The site considered here, on a CBS domain-containing protein from Chloroflexota, poses a problem of mixed chemistry. Its helices display nonpolar side chains alongside acidic ones, and nearby loops add arginines, so a binder must cover an oily surface while accommodating charges of both signs. The binder is a 63-residue miniprotein with three helices.

Target sequence: MDAVRDWMSSPAIVAPETMTLPEARRMLRERGIRRLPVVDAAGQLVGIVTEGDINCISDSHVSDVRDYNPYHRVADLPLRDFMTRTVATVTPDMPIMDVAQVLLDQRIGGVPVVADGEIVGVITESDLFRLIVRRHIGAANQLEPTQ

Starting binder sequence: GRAERERSSRLARAGFRAVSEAPDAETVVRRLRATVRRFATSSDRMRARFFNRLYRLLMRALA

Structure prediction before any mutation:
């Protein structure tokens, strides 16, 4: 009953690896999400970026804005140039409580869900928290999946 | 360092297990509060954030 597929956000909101840093920041803000799995042209997972990653890089380039053409470099910086390429993933059939171990051990807030090489969703700390609340308080106020 | 990170990982896994295995909401709250307190002075900010966010959500749901 409590498998990853039952609690994940689906379909996953993803970004192409050619998307620029400012575009990704806008997407994170507008969708109210904190992470974006990155896919290639075939739709295969090739990386992940987080709100924190984007903020960290943006702050660094802003501090250099006085020098040359810093706006050009930030505006043109594609996700493939700074995304995390070693991406922890889980499967839809994995017991959701085993996801907690992955998140805690890797010190990350969420992971893509992959089936047969294809990203099918995202599961996060908030999804685990919803399960714990529902288990002990009931389902009277079902919370929405997050990404 | 390394030893602190490994101890923090063990404490985090144990804390989550204790919360997830709790038999009722009162025990969940008690165990989670204890876990949050253990991480209050921890340098492991990601694990502290994890448990603080869970605690906040649980207390909101109980209100």
């Amino acid at each position: 009953m409590d498998a990853v597929r039952d609690w994940m956000s689906s379909p996953a909101i993803v970004a192409p690896e050619t998307m620029t840093l400012p575009e990704a920041r806008r997407m994170l803000r507008e969708r109210g999400i904190r992470r974006l799995p990155v896919v290639d042209a075939a739709g295969q997972l090739v990386g992940i970026v987080t709100e924190g990653d984007i903020n960290c890089i943006s702050d660094s380039h802003v501090s250099d804005v006085r020098d040359y053409n810093p706006y050009h470099r930030v505006a043109d910086l594609p996700l493939r140039d700074f995304m995390t390429r070693t991406v922890a993933t889980v499967t839809p059939d994995m017991p959701i409580m085993d996801v907690a171990q992955v998140l805690l051990d890797q010190r990350i807030g969420g992971v893509p869900v992959v089936a047969d090489g294809e990203i099918v969703g995202v599961i996060t700390e908030s999804d685990l928290f919803r399960l714990i609340v529902r288990r002990h308080i009931g389902a009277a106020n079902q919370l929405e999946p997050t990404q | 360092g390394r030893a602190e990170r490994e101890r923090s990982s063990r404490l985090a896994r144990a804390g989550f297990r204790a919360v997830s295995e709790a038999p009722d909401a009162e025990t969940v709250v008690r165990r989670l509060r204890a876990t949050v307190r253990r991480f209050a002075t921890s340098s492991d900010r990601m694990r502290a954030r994890f448990f603080n966010r869970l605690y906040r959500l649980l207390m909101r749901a109980l209100a």

All structures and mutational effects described here come from computation, and none was measured in the laboratory. Each round mutates the current lead, meaning the best binder design so far, and is judged against it. The starting design is the first lead.

## Round 1: position 50

The binder receives glutamine in place of Phe50, a helix 3 residue that rests against target Leu104, Glu125, Leu128 and Phe129. Predicted affinity falls sharply. No reliable bound structure emerges, but the likely cause is that a polar amide cannot replace an aromatic ring on this largely nonpolar patch.

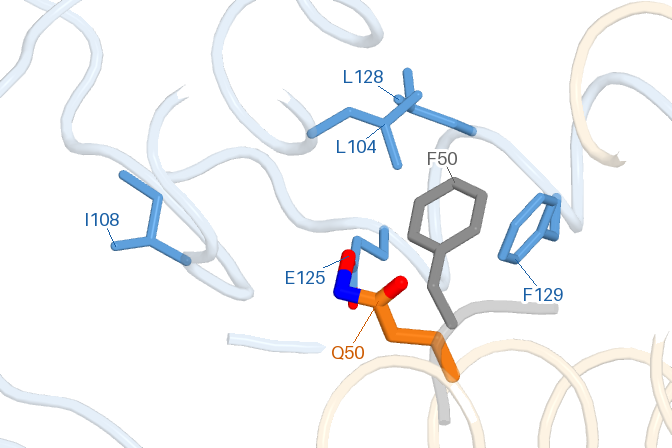
Glutamine (orange) in place of Phe50 (gray), with target Leu104, Ile108, Glu125, Leu128 and Phe129 in blue. Each close-up shows one of several predicted models, with close polar atoms joined by dashes; some don't hold up in repeat predictions, and the text doesn't count them.

## Round 2: position 12

This round puts tryptophan in place of Ala12, which only grazes target Leu104 from helix 1. The variant is expected to be a much weaker binder, and its placement on the target is uncertain. A light contact need not mean spare room, and the indole is probably too large for the gap.

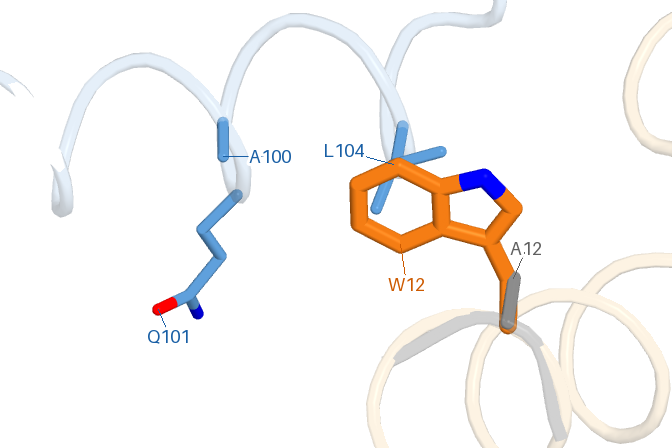
Tryptophan in place of Ala12, overlaid on the lead's pose, with target Ala100, Gln101 and Leu104.

## Round 3: position 47

Aspartate is tried in place of Arg47 in helix 3. The arginine hydrogen-bonds to the backbone of target Leu104 and lies against both that residue and the like-charged target Arg107. The mutation is predicted to be neutral and is not kept. Asp47 scarcely reaches Leu104, while binder Arg5 and Phe16 gain contacts with target Arg107 and Leu128, respectively. These gains, with relief of charge repulsion, may offset the lost interactions.

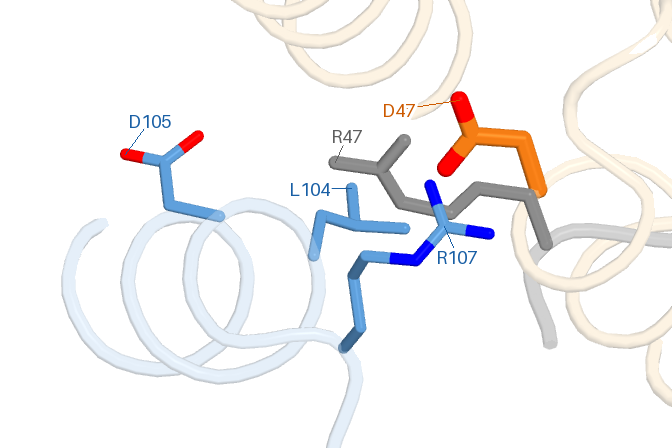
Aspartate in place of Arg47, beside target Leu104, Asp105 and Arg107.

## Round 4: positions 28 and 54

Glutamine in place of Val28 is paired with tyrosine in place of Leu54. The valine, in helix 2, touches target His136, and the leucine, in helix 3, meets target Phe129 and Ile132. Computed binding goes down steeply, leaving no dependable model of the complex. Both mutations bring larger, more polar groups to packing positions, and either could be responsible.

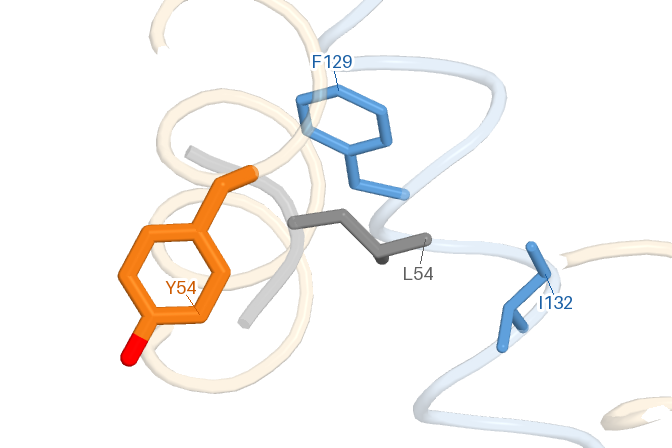
Tyrosine in place of Leu54, superposed on the lead's pose, with target Phe129 and Ile132.

## Round 5: position 44

The variant has asparagine in place of Asp44, a loop residue that forms a salt bridge with target Arg107. This is expected to reduce affinity greatly, and the binding mode becomes unclear. Since asparagine keeps nearly the same shape, the negative charge is probably what matters.

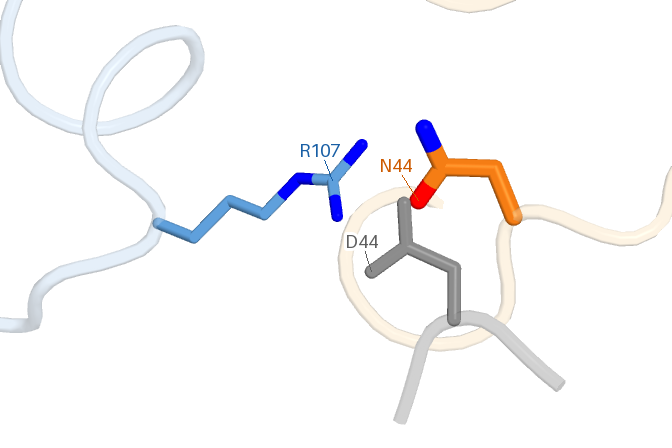
Asparagine in place of Asp44, with target Arg107.

## Round 6: position 28

Tyrosine is introduced in place of Val28, the helix 2 contact with target His136. The mutation is predicted to be strongly deleterious. No trustworthy pose is available to inspect, although a bulky phenol plausibly crowds a space that suits the compact valine.

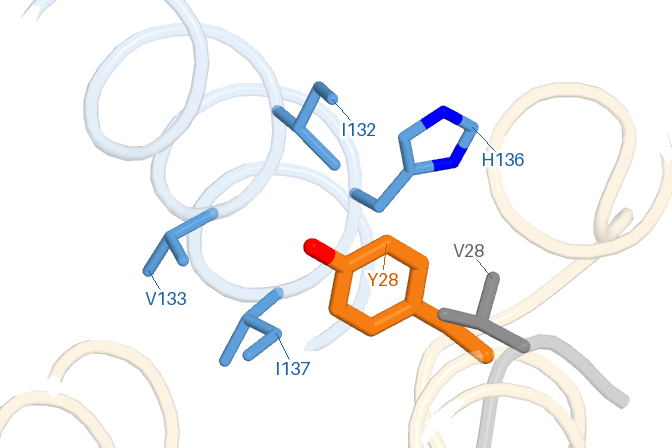
Tyrosine in place of Val28, with target Ile132, Val133, His136 and Ile137.

## Round 7: position 13

Helix 1 takes histidine in place of Arg13, which pairs with the carboxylate of target Asp105. A far weaker binder is expected, and it cannot be positioned with confidence. Histidine is shorter and mostly uncharged at neutral pH, so it presumably cannot maintain the salt bridge.

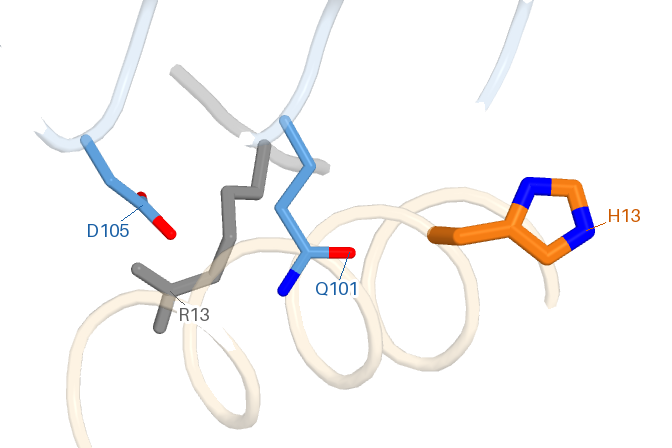
Histidine in place of Arg13, laid over the lead's pose, with target Gln101 and Asp105.

## Round 8: position 62

Proline goes in place of Leu62, which leans on target Ile137 from the end of helix 3. Predicted affinity falls, and the complex is poorly defined. Proline lacks both the reach of leucine and a backbone amide hydrogen, so it may give up the contact and fray the last helical turn.

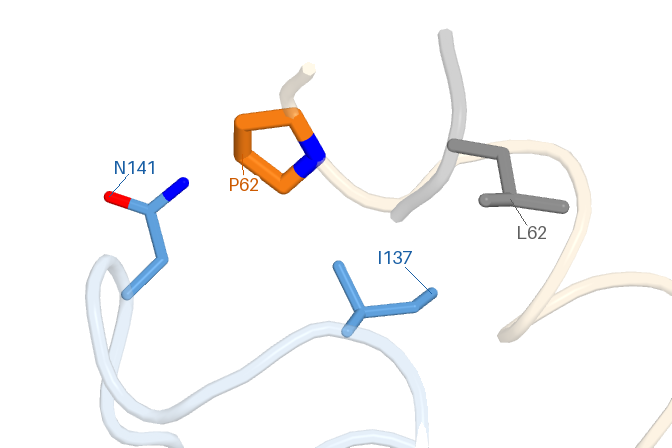
Proline in place of Leu62, overlaid on the lead's pose, with target Ile137 and Asn141.

## Round 9: positions 22 and 46

This variant carries threonine in place of Ala22 and aspartate in place of Met46. The backbone of Ala22, in a loop, hydrogen-bonds to target His136, while Met46, in helix 3, lies across target Arg107 and Ile108. The pair is expected to reduce affinity, and no convincing bound arrangement is found. Aspartate may suit Ile108 poorly despite the neighboring positive charge, or threonine may disturb the loop; the two effects cannot be separated.

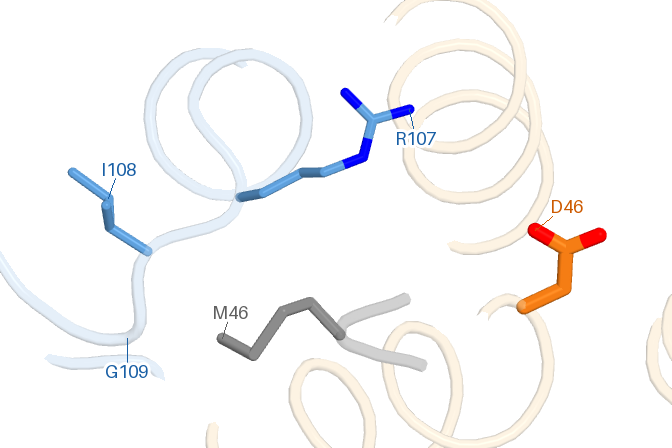
Aspartate in place of Met46, superposed on the lead's pose, with target Arg107, Ile108 and Gly109.

## Round 10: positions 22 and 47

Asparagine in place of Ala22 accompanies alanine in place of Arg47. The original residues supply, respectively, the backbone hydrogen bond to target His136 and contacts with target Leu104 and Arg107. Computed binding drops markedly, with no settled pose. The tolerance of aspartate at position 47 casts some suspicion on Asn22, but alanine is a different replacement and neither mutation is tested alone.

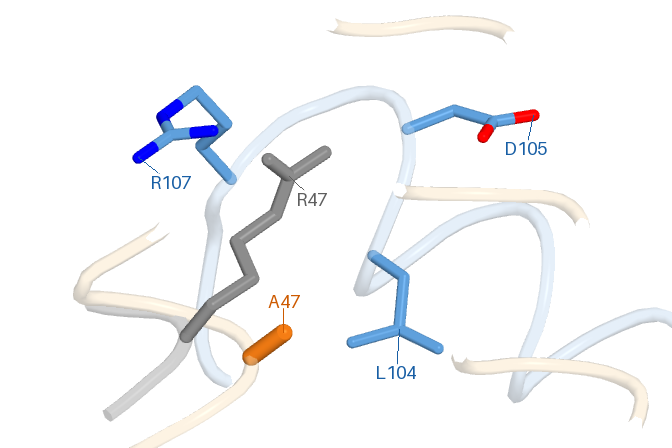
Alanine in place of Arg47, with target Leu104, Asp105 and Arg107.

## Round 11: position 18

Serine is tested in place of Ala18, a helix 1 residue with no consistent target contact. The change is predicted to be highly deleterious, and the docking is uncertain. Interface contacts do not explain this result. Serine favors helices less than alanine does and might unsettle the binder's own fold.

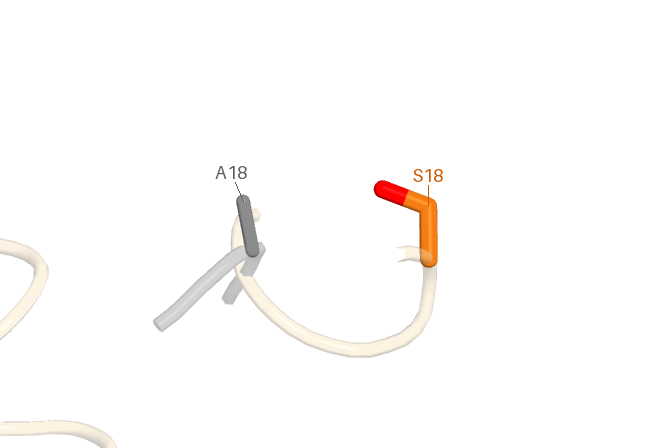
Serine in place of Ala18, laid over the lead's pose, with no target residue near enough to show.

## Round 12: positions 46 and 49

Helix 3 receives phenylalanine in place of Met46 and lysine in place of Arg49. Met46 contacts target Arg107 and Ile108, whereas Arg49 forms a salt bridge with target Glu125 close to the positive charge of target Arg34. Predicted affinity rises substantially, and the variant becomes the current lead.

Phe46 keeps both partners of the methionine, Lys49 makes no lasting target contact, and binder Ala61 now reaches target Ile137. A rigid ring may cover Arg107 and Ile108 more effectively, and withdrawing a cation from Arg34 may compensate for the lost salt bridge. The gain cannot be assigned to either mutation alone.

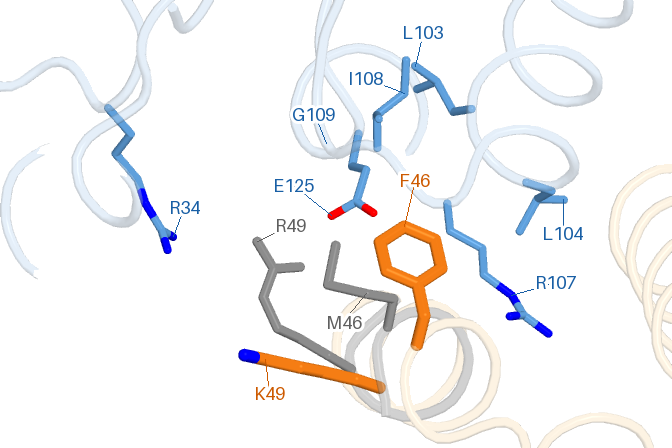
Phenylalanine in place of Met46 and lysine in place of Arg49, with target residues including Arg34, Arg107, Ile108 and Glu125.

## Round 13: position 53

Leucine stands in place of Arg53, a helix 3 residue that pairs with target Glu125, touches target Phe129 and lies near target Arg34. The result is expected to be a weaker binder. Leu53 retains only the Phe129 contact, which suggests that the salt bridge here is worth more than any repulsion from Arg34 costs.

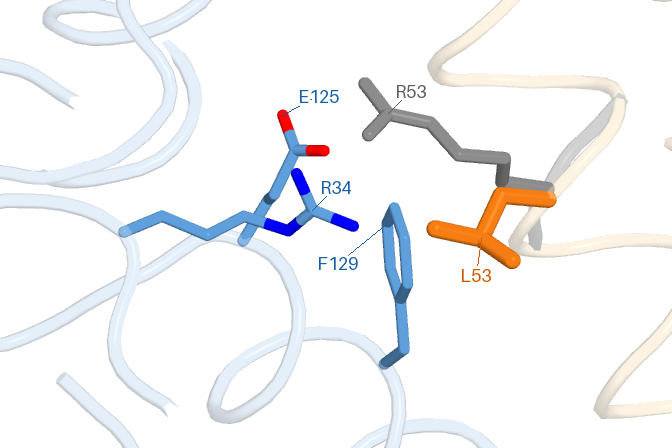
Leucine in place of Arg53, with target Arg34, Glu125 and Phe129.

## Round 14: positions 19 and 58

The mutations are asparagine in place of Val19, which brushes target Ile132 and His136 from helix 1, and tyrosine in place of Leu58, which meets target Ile137 from helix 3. Together they are expected to reduce affinity severely, and the bound geometry is unresolved. A polar amide near Ile132, an oversized ring near Ile137, or both could account for the loss.

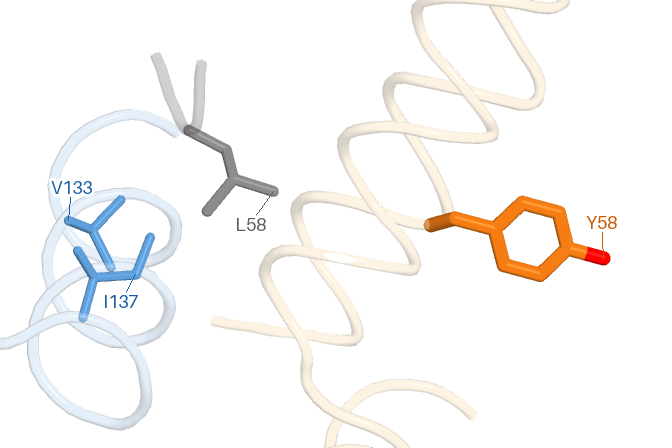
Tyrosine in place of Leu58, overlaid on the lead's pose, with target Val133 and Ile137.

## Round 15: positions 28 and 47

Glutamine in place of Val28 is now combined with tryptophan in place of Arg47. The valine sits against target His136, and the arginine touches target Leu104 and Arg107 while hydrogen-bonding to the Leu104 backbone. Computed binding goes down by a wide margin.

Gln28 stays on His136 and adds a hydrogen bond to the backbone of target Ile132, while Trp47 keeps the packing but loses the hydrogen bond. Elsewhere, binder Ala12, Arg13 and Leu54 part from target Leu104, Gln101 and Ile132, respectively. One or both larger side chains may shift the binder, costing more than the new hydrogen bond returns.

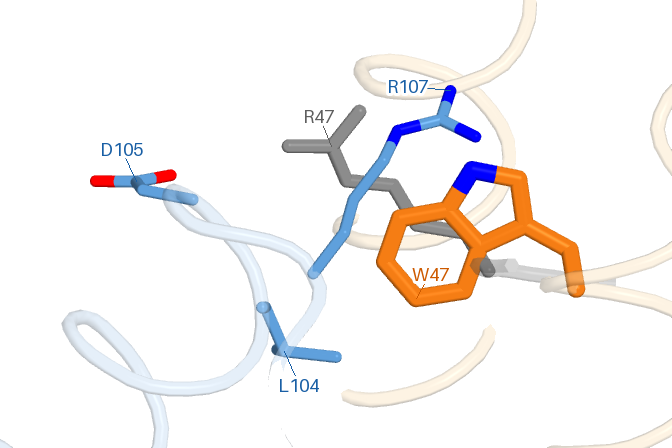
Tryptophan in place of Arg47, with target Leu104, Asp105 and Arg107.

## Round 16: position 58

This round tries valine in place of Leu58, which contacts target Ile137. The mutation is predicted to be beneficial and is carried forward with Phe46 and Lys49. Val58 touches the same isoleucine, so the contacts offer no clear explanation. The shorter side chain may simply fit more comfortably.

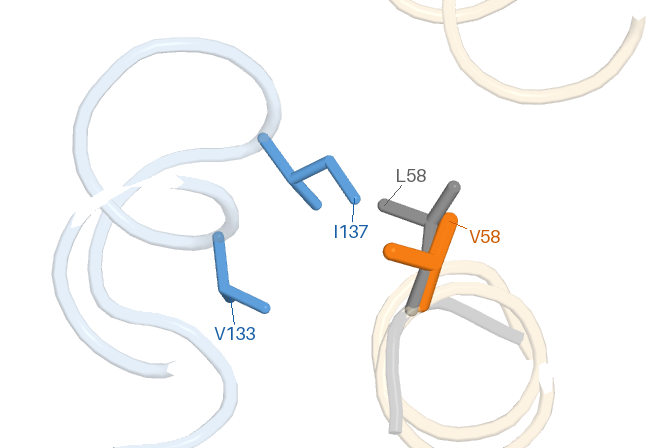
Valine in place of Leu58, with target Val133 and Ile137.

## Round 17: position 54

Phenylalanine is set in place of Leu54, which nestles against target Phe129 and Ile132. Predicted affinity falls a long way. Phe54 only skims Phe129, and binder Phe16, Arg47 and Arg53 lose their packing with target Ile132, Arg107 and Phe129, respectively, although binder Ala25 gains target Ile137. The ring probably pushes the surfaces out of register, a reading also consistent with the tyrosine variant of round 4.

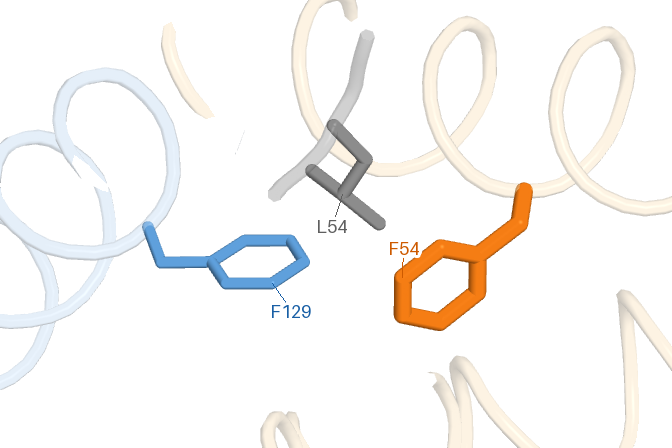
Phenylalanine in place of Leu54, with the previous binder laid onto the new pose beside target Phe129.

## Round 18: position 20

Helix 1 takes leucine in place of Ser20, which touches target Met97 and makes a backbone hydrogen bond to target His136. The mutation is expected to enhance affinity and joins the current lead. Leu20 contacts both Met97 and target Ile132, and its backbone now bonds to target Arg135. Binder Arg17 and Val19 settle onto Met97 and Ile132, respectively, and binder Arg53 gains a salt bridge with target Glu144. Fuller burial of the nonpolar patch is the likely benefit, perhaps helped by leucine's preference for helices.

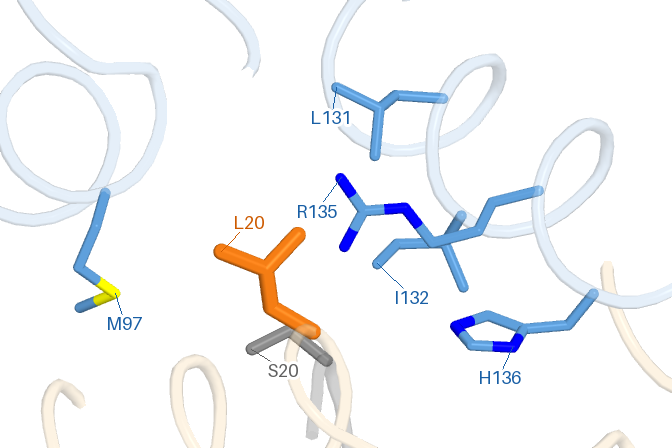
Leucine in place of Ser20, with target Met97, Leu131, Ile132, Arg135 and His136.

## Round 19: positions 16 and 44

Proline in place of Phe16 is combined with histidine in place of Asp44. From helix 1, Phe16 spans target Met97, Ala100, Leu128 and Ile132, while Asp44 pairs with target Arg107. The variant is expected to be a much weaker binder.

Pro16 reaches only target Ala100 and Leu104, and His44 has no persistent partner. Binder Ala12 leaves Leu104 and binder Arg13 loses target Gln101 and Asp105, although binder Glu21 picks up Met97 and binder Arg47 pairs with Asp105. Loss of the ring, distortion of the helix and removal of the charge may all contribute, the last in keeping with round 5.

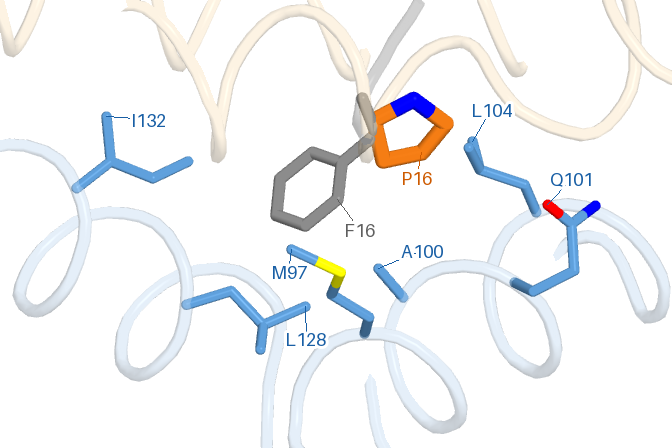
Proline in place of Phe16, with target Met97, Ala100, Gln101, Leu104, Leu128 and Ile132.

## The final design and the preferences of the site

The best design overall is the lead from round 18, which differs from the start by Leu20, Phe46, Lys49 and Val58. It is expected to be a much stronger binder than the starting design, and its interface is modelled with confidence.

Final binder sequence: GRAERERSSRLARAGFRAVLEAPDAETVVRRLRATVRRFATSSDRFRAKFFNRLYRLVMRALA

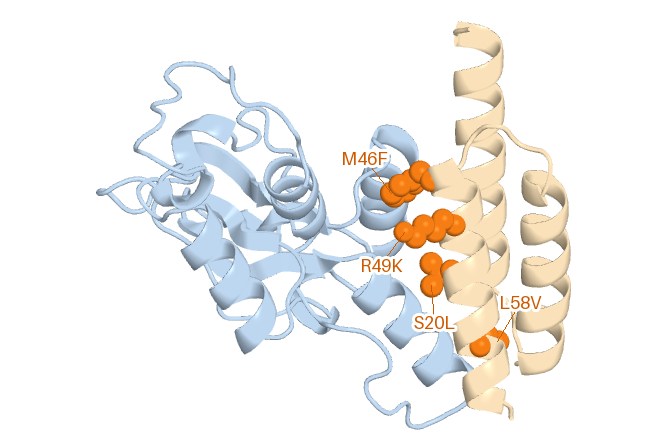
The final complex, with the target in pale blue, the binder in pale orange and the side chains that differ from the start as orange spheres.

The predictions favor a closely fitted nonpolar face built from binder helices 1 and 3. Binder Phe16 and Leu20 cover target Met97 and Ile132, while binder Phe50 and Leu54 together cover target Leu104, Phe129 and Ile132. Binder Phe46 lies against target Arg107 and Ile108, although its predicted benefit is seen only together with Lys49. Other binder positions appear to call for restraint in size: alanine at 12, valine at 28 against target His136, and valine at 58, which joins Leu62 on target Ile137.

Around this face, the predictions favor complementary charges, with binder Arg13 opposite target Asp105, binder Asp44 opposite target Arg107, and binder Arg53 opposite target Glu125 and Glu144. Binder position 47 tolerates a charge reversal.

The single changes they disfavor in the binder are aromatic bulk at 12, 28 or 54, a polar amide at 50, loss of charge at 13, 44 or 53, proline at 62, and serine at 18, even though that residue has no steady target contact. Proline at 16, aspartate at 46, tryptophan at 47, tyrosine at 58 and polar replacements at 19 or 22 also warrant caution, though the evidence against them comes only from paired mutations.